Side-chain replacements in a minibinder against a DUF427 domain-containing protein

The starting design is a helical minibinder of 91 residues that sits mainly against the loops of its target, a DUF427 domain-containing protein.

Target sequence: MPTATAKIGSTVVATTSTWETVEGNIYFPPSSVDRTVLSDSNTSTHCPWKGDASYYNITVPGGNTVKDAAWYYPHAFEKAKHIQDYVAFYKSKVDVSVA

Starting design: SLLATFEEMEAAFEAGKLTGAKLRELGEQIRRLIESGKADGMPRTTVDIASLFYFMAPDYIRKSGRLNRAKFRREAYPLLREVVRRLRALQ

Predicted starting complex, target first:
């Protein structure tokens, strides 16, 4: 079974064998994410079909804070209910892979 | 390219040549480009506008297969122009 992993440097910030893919982005279940490295960002954006996205900053041990490195939809619209609260990571900021 | 695909859609609509079949075709091309990574690194909101043109394309195609031109002009065309503008700015 394939495993999706999100990493910054050597630190795994999420890993799962079960995920959703939307728009080429891997959406990690909330339970698969290491909450100890996340902090809330005040950034918010709006998608007409997914709803409002909220963002996390990520700070790994010994590292700088990566601002707005991840997003999720706490109140997803109908077509996106299957990813509500799932966490996606910017591939430009976080190493996301499937193996 | 993603920009070229949207420019083709924009030009076709403005010329009165955008059919339901062409919208479906271009929407599928947009889907493939986004899912293959051609939108990686773009602002979240730009991708959100772009993805409408494949997720919501059926809303603009009548059961006959014809483009609902009035609905497309009212609802989709402003977003089409905006996504073209944003993609050009990223060049």
């Amino acid at each position: 079974m394939p495993t999706a992993t999100a990493k910054i440097g050597s630190t795994v910030v999420a890993t799962t064998s079960t995920w959703e893919t939307v728009e080429g982005n891997i959406y990690f279940p909330p339970s698969s994410v290491d909450r100890t490295v996340l902090s809330d960002s005040n950034t918010s954006t709006h998608c007409p079909w997914k709803g409002d996205a909220s963002y996390y900053n990520i700070t790994v041990p010994g590292g700088n804070t990566v601002k707005d490195a991840a997003w999720y939809y706490p109140h997803a619209f109908e077509k996106a209910k299957h990813i509500q609260d799932y966490v996606a990571f910017y591939k430009s900021k976080v190493d996301v892979s499937v193996a | 390219s993603l920009l070229a695909t949207f420019e083709e859609m924009e030009a076709a609509f403005e010329a009165g040549k955008l059919t339901g079949a062409k919208l479906r075709e271009l929407g599928e091309q947009i889907r493939r480009l986004i899912e293959s990574g051609k939108a990686d690194g773009m602002p979240r909101t730009t991708v959100d506008i772009a993805s409408l043109f494949y997720f919501m394309a059926p809303d603009y195609i009548r059961k006959s297969g014809r483009l609902n031109r009035a609905k497309f002009r009212r609802e989709a065309y402003p977003l089409l122009r905006e996504v073209v503008r944003r993609l050009r700015a990223l060049q």

Binder helix 3 supplies most of the interface. Its Arg44, Asp48 and Ser51 make polar contacts with the target, while Leu52 and Phe55 rest against target Pro48 and Trp49, respectively. From binder helix 2, Ile34 and Glu35 lean on target Glu23, and Asp40 in a binder loop forms a salt bridge with target Lys91.

All structures and effects described here come from computation, not from experiment. Each mutant is compared with the parent, meaning the best design up to that point.

In the computational model, does D48Y tighten or loosen the complex?

Prediction: It loosens the complex. Binder Asp48 lies against target Cys47 and forms a salt bridge with target Lys50, though it is also near the like charge of target Glu23. With tyrosine, the binder cannot be placed reliably. Losing the bridge or adding a bulky ring may cost more than relieving the repulsion gains.

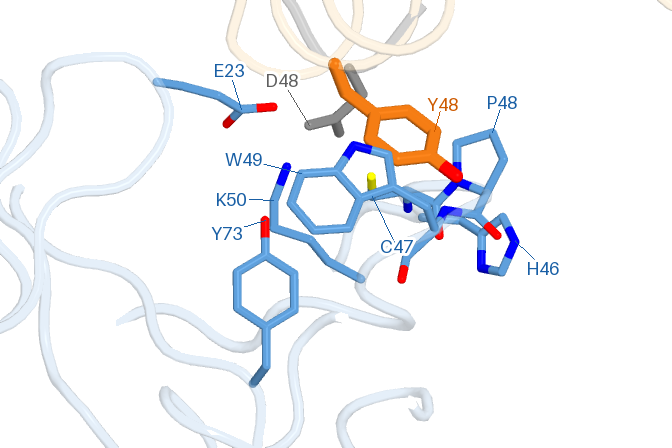
D48Y laid onto the parent's pose, with the old side chain gray, the new one orange and target residues, including Glu23, Cys47 and Lys50, blue. Throughout, dashed lines are the polar contacts of just the one model drawn; only those that persist from model to model count as bonds in the text.

Should I expect F6M to boost binding?

Prediction: No, expect a decline. Phe6, in binder helix 1, has no lasting contact with the target, yet the mutant's position on the target is uncertain. The contacts do not explain this, though the ring may help support the binder's own fold.

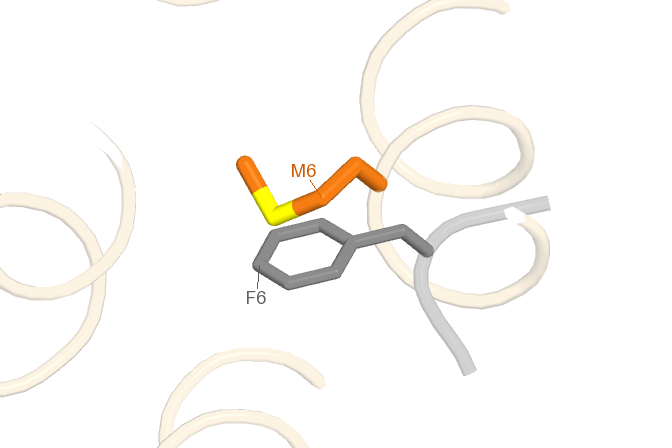
F6M, with no target residue close enough to be drawn.

Is D48N likely to harm modelled binding?

Prediction: Yes, it is likely harmful. Asparagine has nearly the shape of binder Asp48 but no charge to pair with target Lys50, and no dependable complex emerges. Since both tyrosine and this close mimic fall short, the negative charge is probably what matters here.

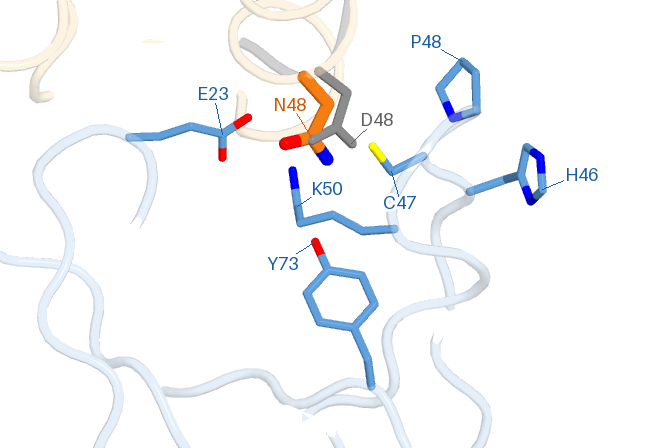
D48N laid onto the parent's pose, near target Glu23, Cys47 and Lys50.

What is the computed consequence of S51K for binding?

Prediction: Decline. Binder Ser51 nestles against target Glu23 and hydrogen bonds to both it and target Trp49. Lysine could in principle pair with the glutamate, but the mutant finds no clear docking position. A long, charged chain probably cannot stand in for a small hydroxyl at such close quarters.

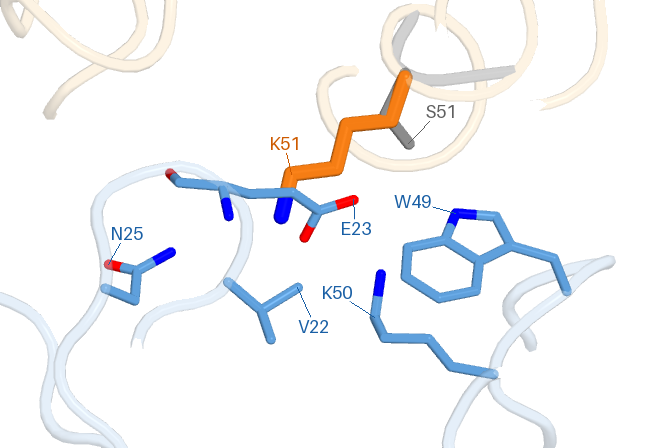
S51K laid onto the parent's pose, near target Glu23, Trp49 and Lys50.

Can you tell me whether R44S damages the modelled interface?

Prediction: Yes, binding likely suffers. Binder Arg44 forms a salt bridge with target Glu23 and lies against target Trp71, despite the positive charge of target Lys50 nearby. Serine leaves the complex poorly defined, plausibly because it has neither arginine's reach nor its charge.

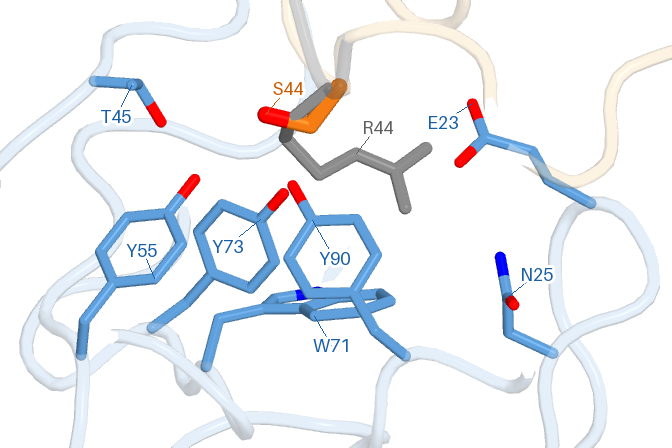
R44S laid onto the parent's pose, near target Glu23, Trp71 and Tyr90.

If I introduce T45L, what happens to predicted binding?

Prediction: It stays about the same. Thr45 in binder helix 3 rests against the target's own Thr45, whereas leucine only grazes that residue and target His46. This contact appears to contribute little, and the parent keeps its threonine.

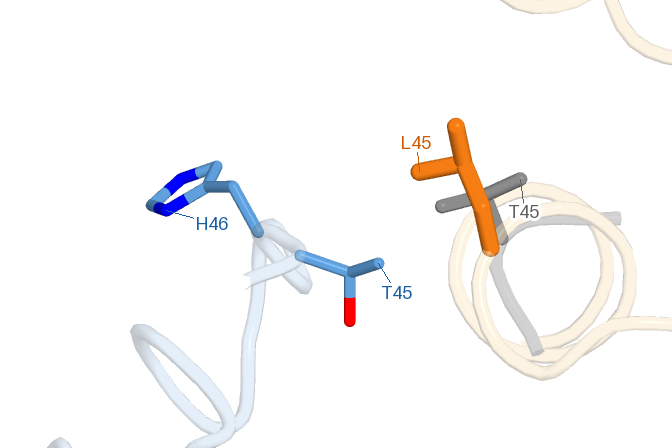
The binder's T45L replacement beside target Thr45 and His46.

Does M42Y tighten or loosen the modelled complex?

Prediction: It loosens it. Met42, in a binder loop, just brushes target Tyr90, and with tyrosine there the binder's placement becomes doubtful. So faint a contact hardly explains the result. The loop may accommodate a flexible side chain more easily than a rigid ring.

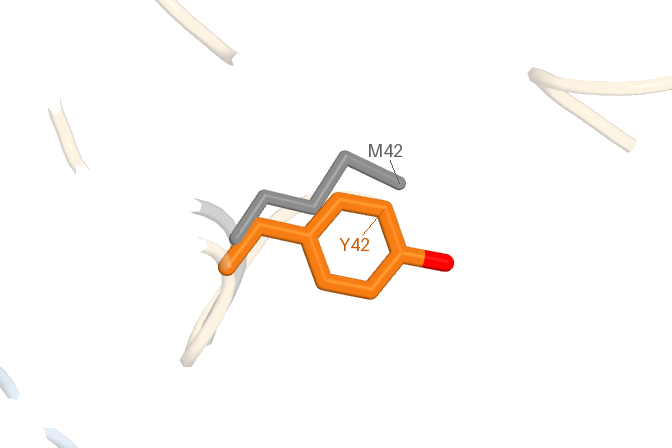
M42Y, with no target residue near enough to appear.

Should I expect stronger binding from I34T?

Prediction: No, expect it to weaken. Ile34 in binder helix 2 presses against target Glu23, and the threonine mutant has no trustworthy bound arrangement. Glutamate has a hydrocarbon stem as well as a charged tip, and the larger, nonpolar isoleucine may cover that stem better.

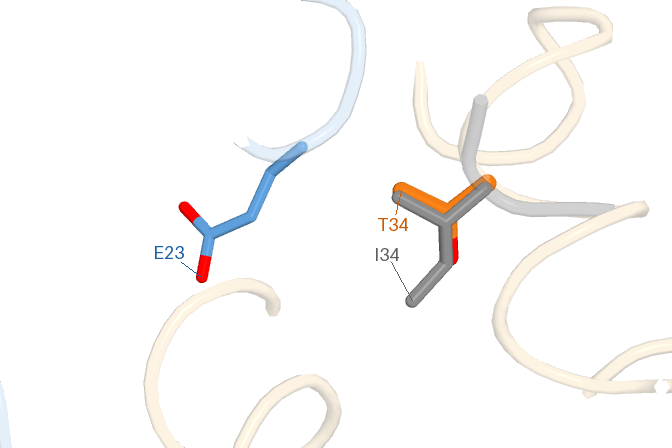
I34T beside target Glu23.

Is L52F likely to be harmful to predicted binding?

Prediction: No, it is likely beneficial, and by a large margin. Leu52 in binder helix 3 contacts target Pro48, while phenylalanine reaches both Pro48 and Trp49. Further contacts form around it: binder Phe55 meets target Val22, binder Met56 meets target Trp49, and Leu79 in binder helix 4 meets target Pro48. Aromatic faces sit well against proline and tryptophan rings, so phenylalanine probably seats this whole patch more snugly. The L52F mutant becomes the parent.

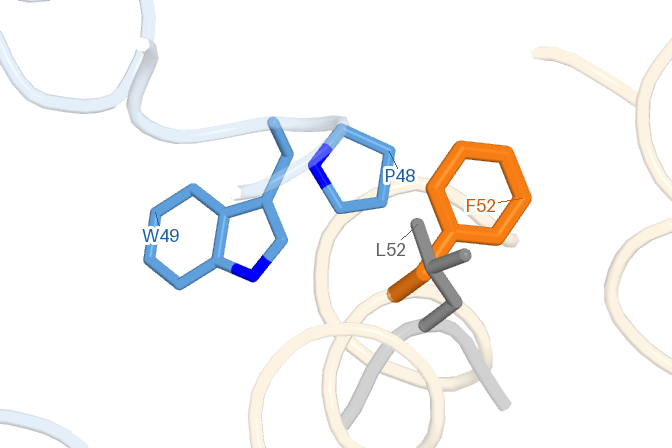
L52F beside target Pro48 and Trp49.

What verdict describes the modelled effect of R44Y on binding?

Prediction: Decline, and a large one. In this parent, binder Arg44 pairs with target Glu23 and lies along target Trp71 and Tyr90. Tyrosine keeps the aromatic contacts and hydrogen bonds to target Asn25, but the salt bridge goes, and binder Phe55 parts from target Val22. Touching the aromatic residues is apparently not enough, and arginine's charge or flexibility may also count.

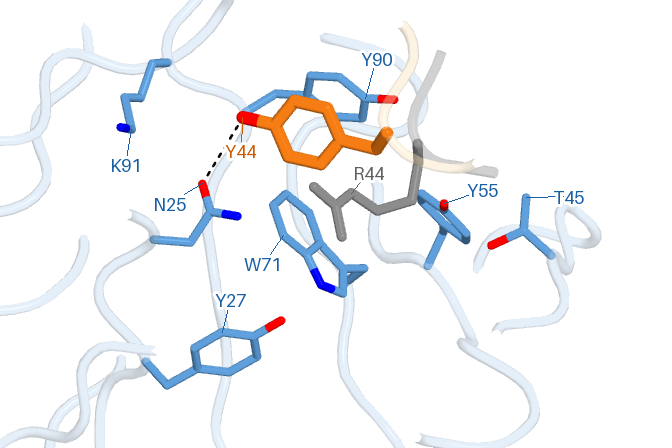
R44Y among target residues including Asn25, Trp71 and Tyr90.

Could you tell me whether S51A damages the computed interface?

Prediction: Yes, binding likely suffers greatly. Alanine lacks the hydroxyl through which binder Ser51 hydrogen bonds to target Glu23 and Trp49, and the mutant cannot be docked with any certainty. Taken with S51K, this suggests that the site needs a side chain that is both small and able to hydrogen bond.

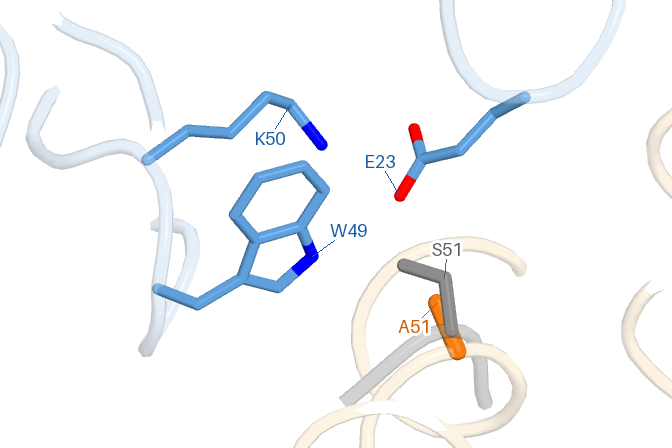
S51A beside target Glu23, Trp49 and Lys50.

Suppose I introduce M56V: what is binding expected to do?

Prediction: It stays roughly level. Valine keeps the contacts that Met56, in binder helix 3, makes with target Trp49 and Lys79. The tryptophan gains packing from binder Ser51 and loses it from binder Phe52. Either nonpolar side chain seems adequate, and the parent retains methionine.

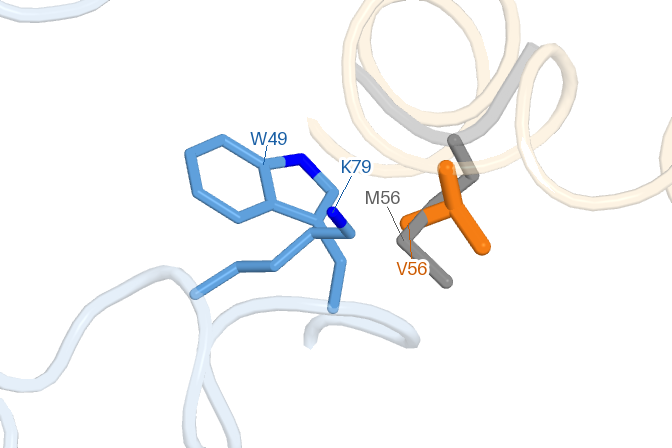
M56V beside target Trp49 and Lys79.

In the model, does R44P make the complex tighter or looser?

Prediction: Much looser. Binder Arg44 reaches target Glu23, Trp71 and Tyr90, whereas the proline mutant has no convincing fit. Like serine and tyrosine, proline removes the long, positive side chain. It also restricts the backbone, which could disturb binder helix 3.

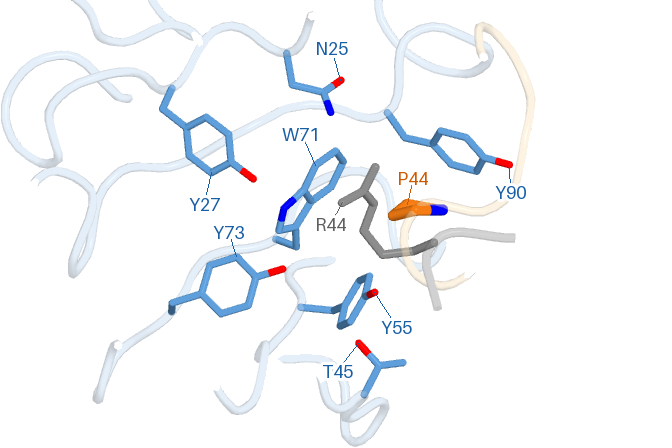
R44P with target residues including Tyr55, Trp71 and Tyr90.

Can I expect I49F to boost binding?

Prediction: No, expect a decline. Ile49 in binder helix 3 only skims target Pro48, and phenylalanine makes fuller contact with it, so the contacts do not account for the loss. One possibility is that another ring crowds a spot already served by binder Phe52.

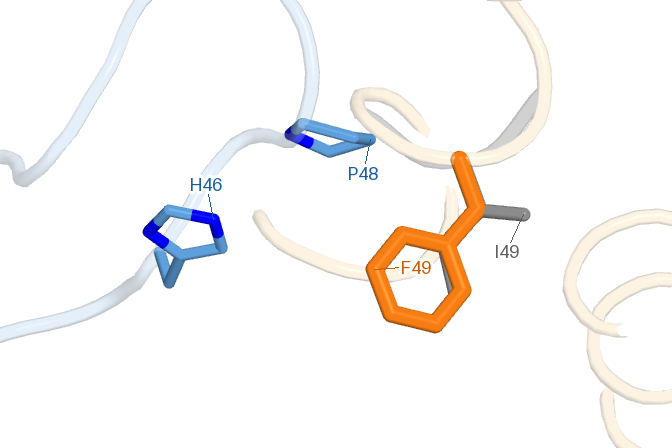
I49F beside target His46 and Pro48.

Is I30A likely to harm binding in the model?

Prediction: No, it is likely beneficial. Neither isoleucine nor alanine at this position in binder helix 2 keeps in touch with the target, so the effect is presumably indirect, perhaps a shift in how the helices settle. Binder Glu35 regains its starting contact with target Glu23. Binder Arg44 trades its salt bridge to that glutamate for hydrogen bonds to target Thr45 and Tyr55, and binder Phe55 leaves target Val22. That salt bridge therefore seems dispensable here. The I30A/L52F mutant becomes the parent.

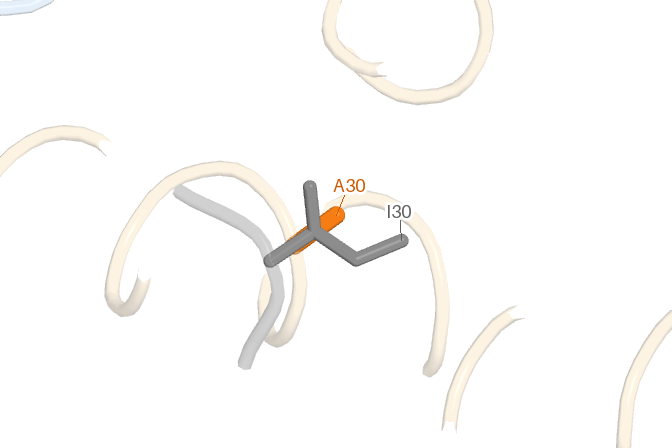
I30A, with no target residue within drawing range.

What is the predicted consequence of R31I for binding?

Prediction: Improvement. Arg31 in binder helix 2 makes no persistent target contact, but isoleucine settles against target Glu23, alongside binder Ile34. Binder Arg44 meanwhile loses hydrogen bonds to target Thr45, Tyr55 and Tyr73. The added nonpolar cover for the glutamate may outweigh those losses. R31I is carried forward.

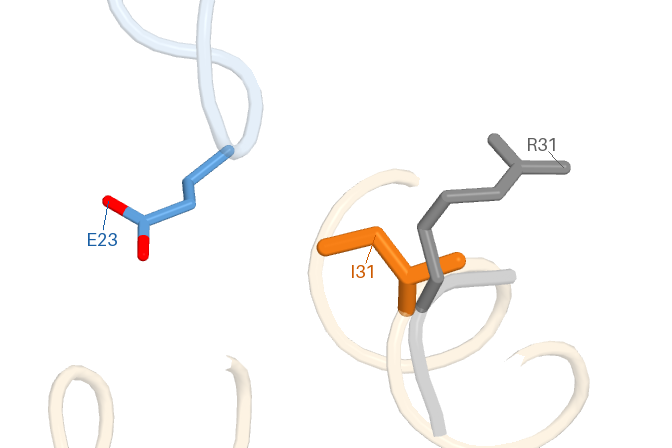
R31I beside target Glu23.

The best design of the series is I30A/R31I/L52F. Its interface is modelled with confidence, and its predicted binding is far better than that of the starting design.

Final design: SLLATFEEMEAAFEAGKLTGAKLRELGEQAIRLIESGKADGMPRTTVDIASFFYFMAPDYIRKSGRLNRAKFRREAYPLLREVVRRLRALQ

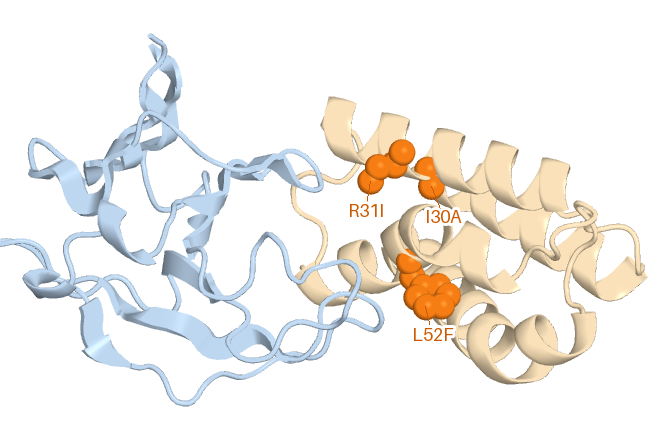
The whole final complex, with the target pale blue, the binder pale orange and the side chains of I30A/R31I/L52F as orange spheres.

The predictions favor a binder that covers target Pro48 and Trp49 with nonpolar side chains and surrounds target Glu23. At the first patch, an aromatic ring at binder position 52 is preferred to leucine, supported by binder Phe55, Leu79 and either methionine or valine at 56. At the second, they favor isoleucine at binder positions 31 and 34, with binder Glu35 alongside and a small alanine at 30, away from direct contact.

They also favor keeping the binder's polar anchors: the negative charge of Asp48 for target Lys50, the hydroxyl of Ser51 for target Glu23 and Trp49, and Arg44, which in the final design lies against target Trp71 and Tyr90 and hydrogen bonds to the latter. Binder position 45 accepts threonine or leucine. The changes to avoid in the binder, on these predictions, are replacing those anchors, putting a smaller polar residue at 34, adding rings at 42 or 49, and exchanging Phe6 for methionine.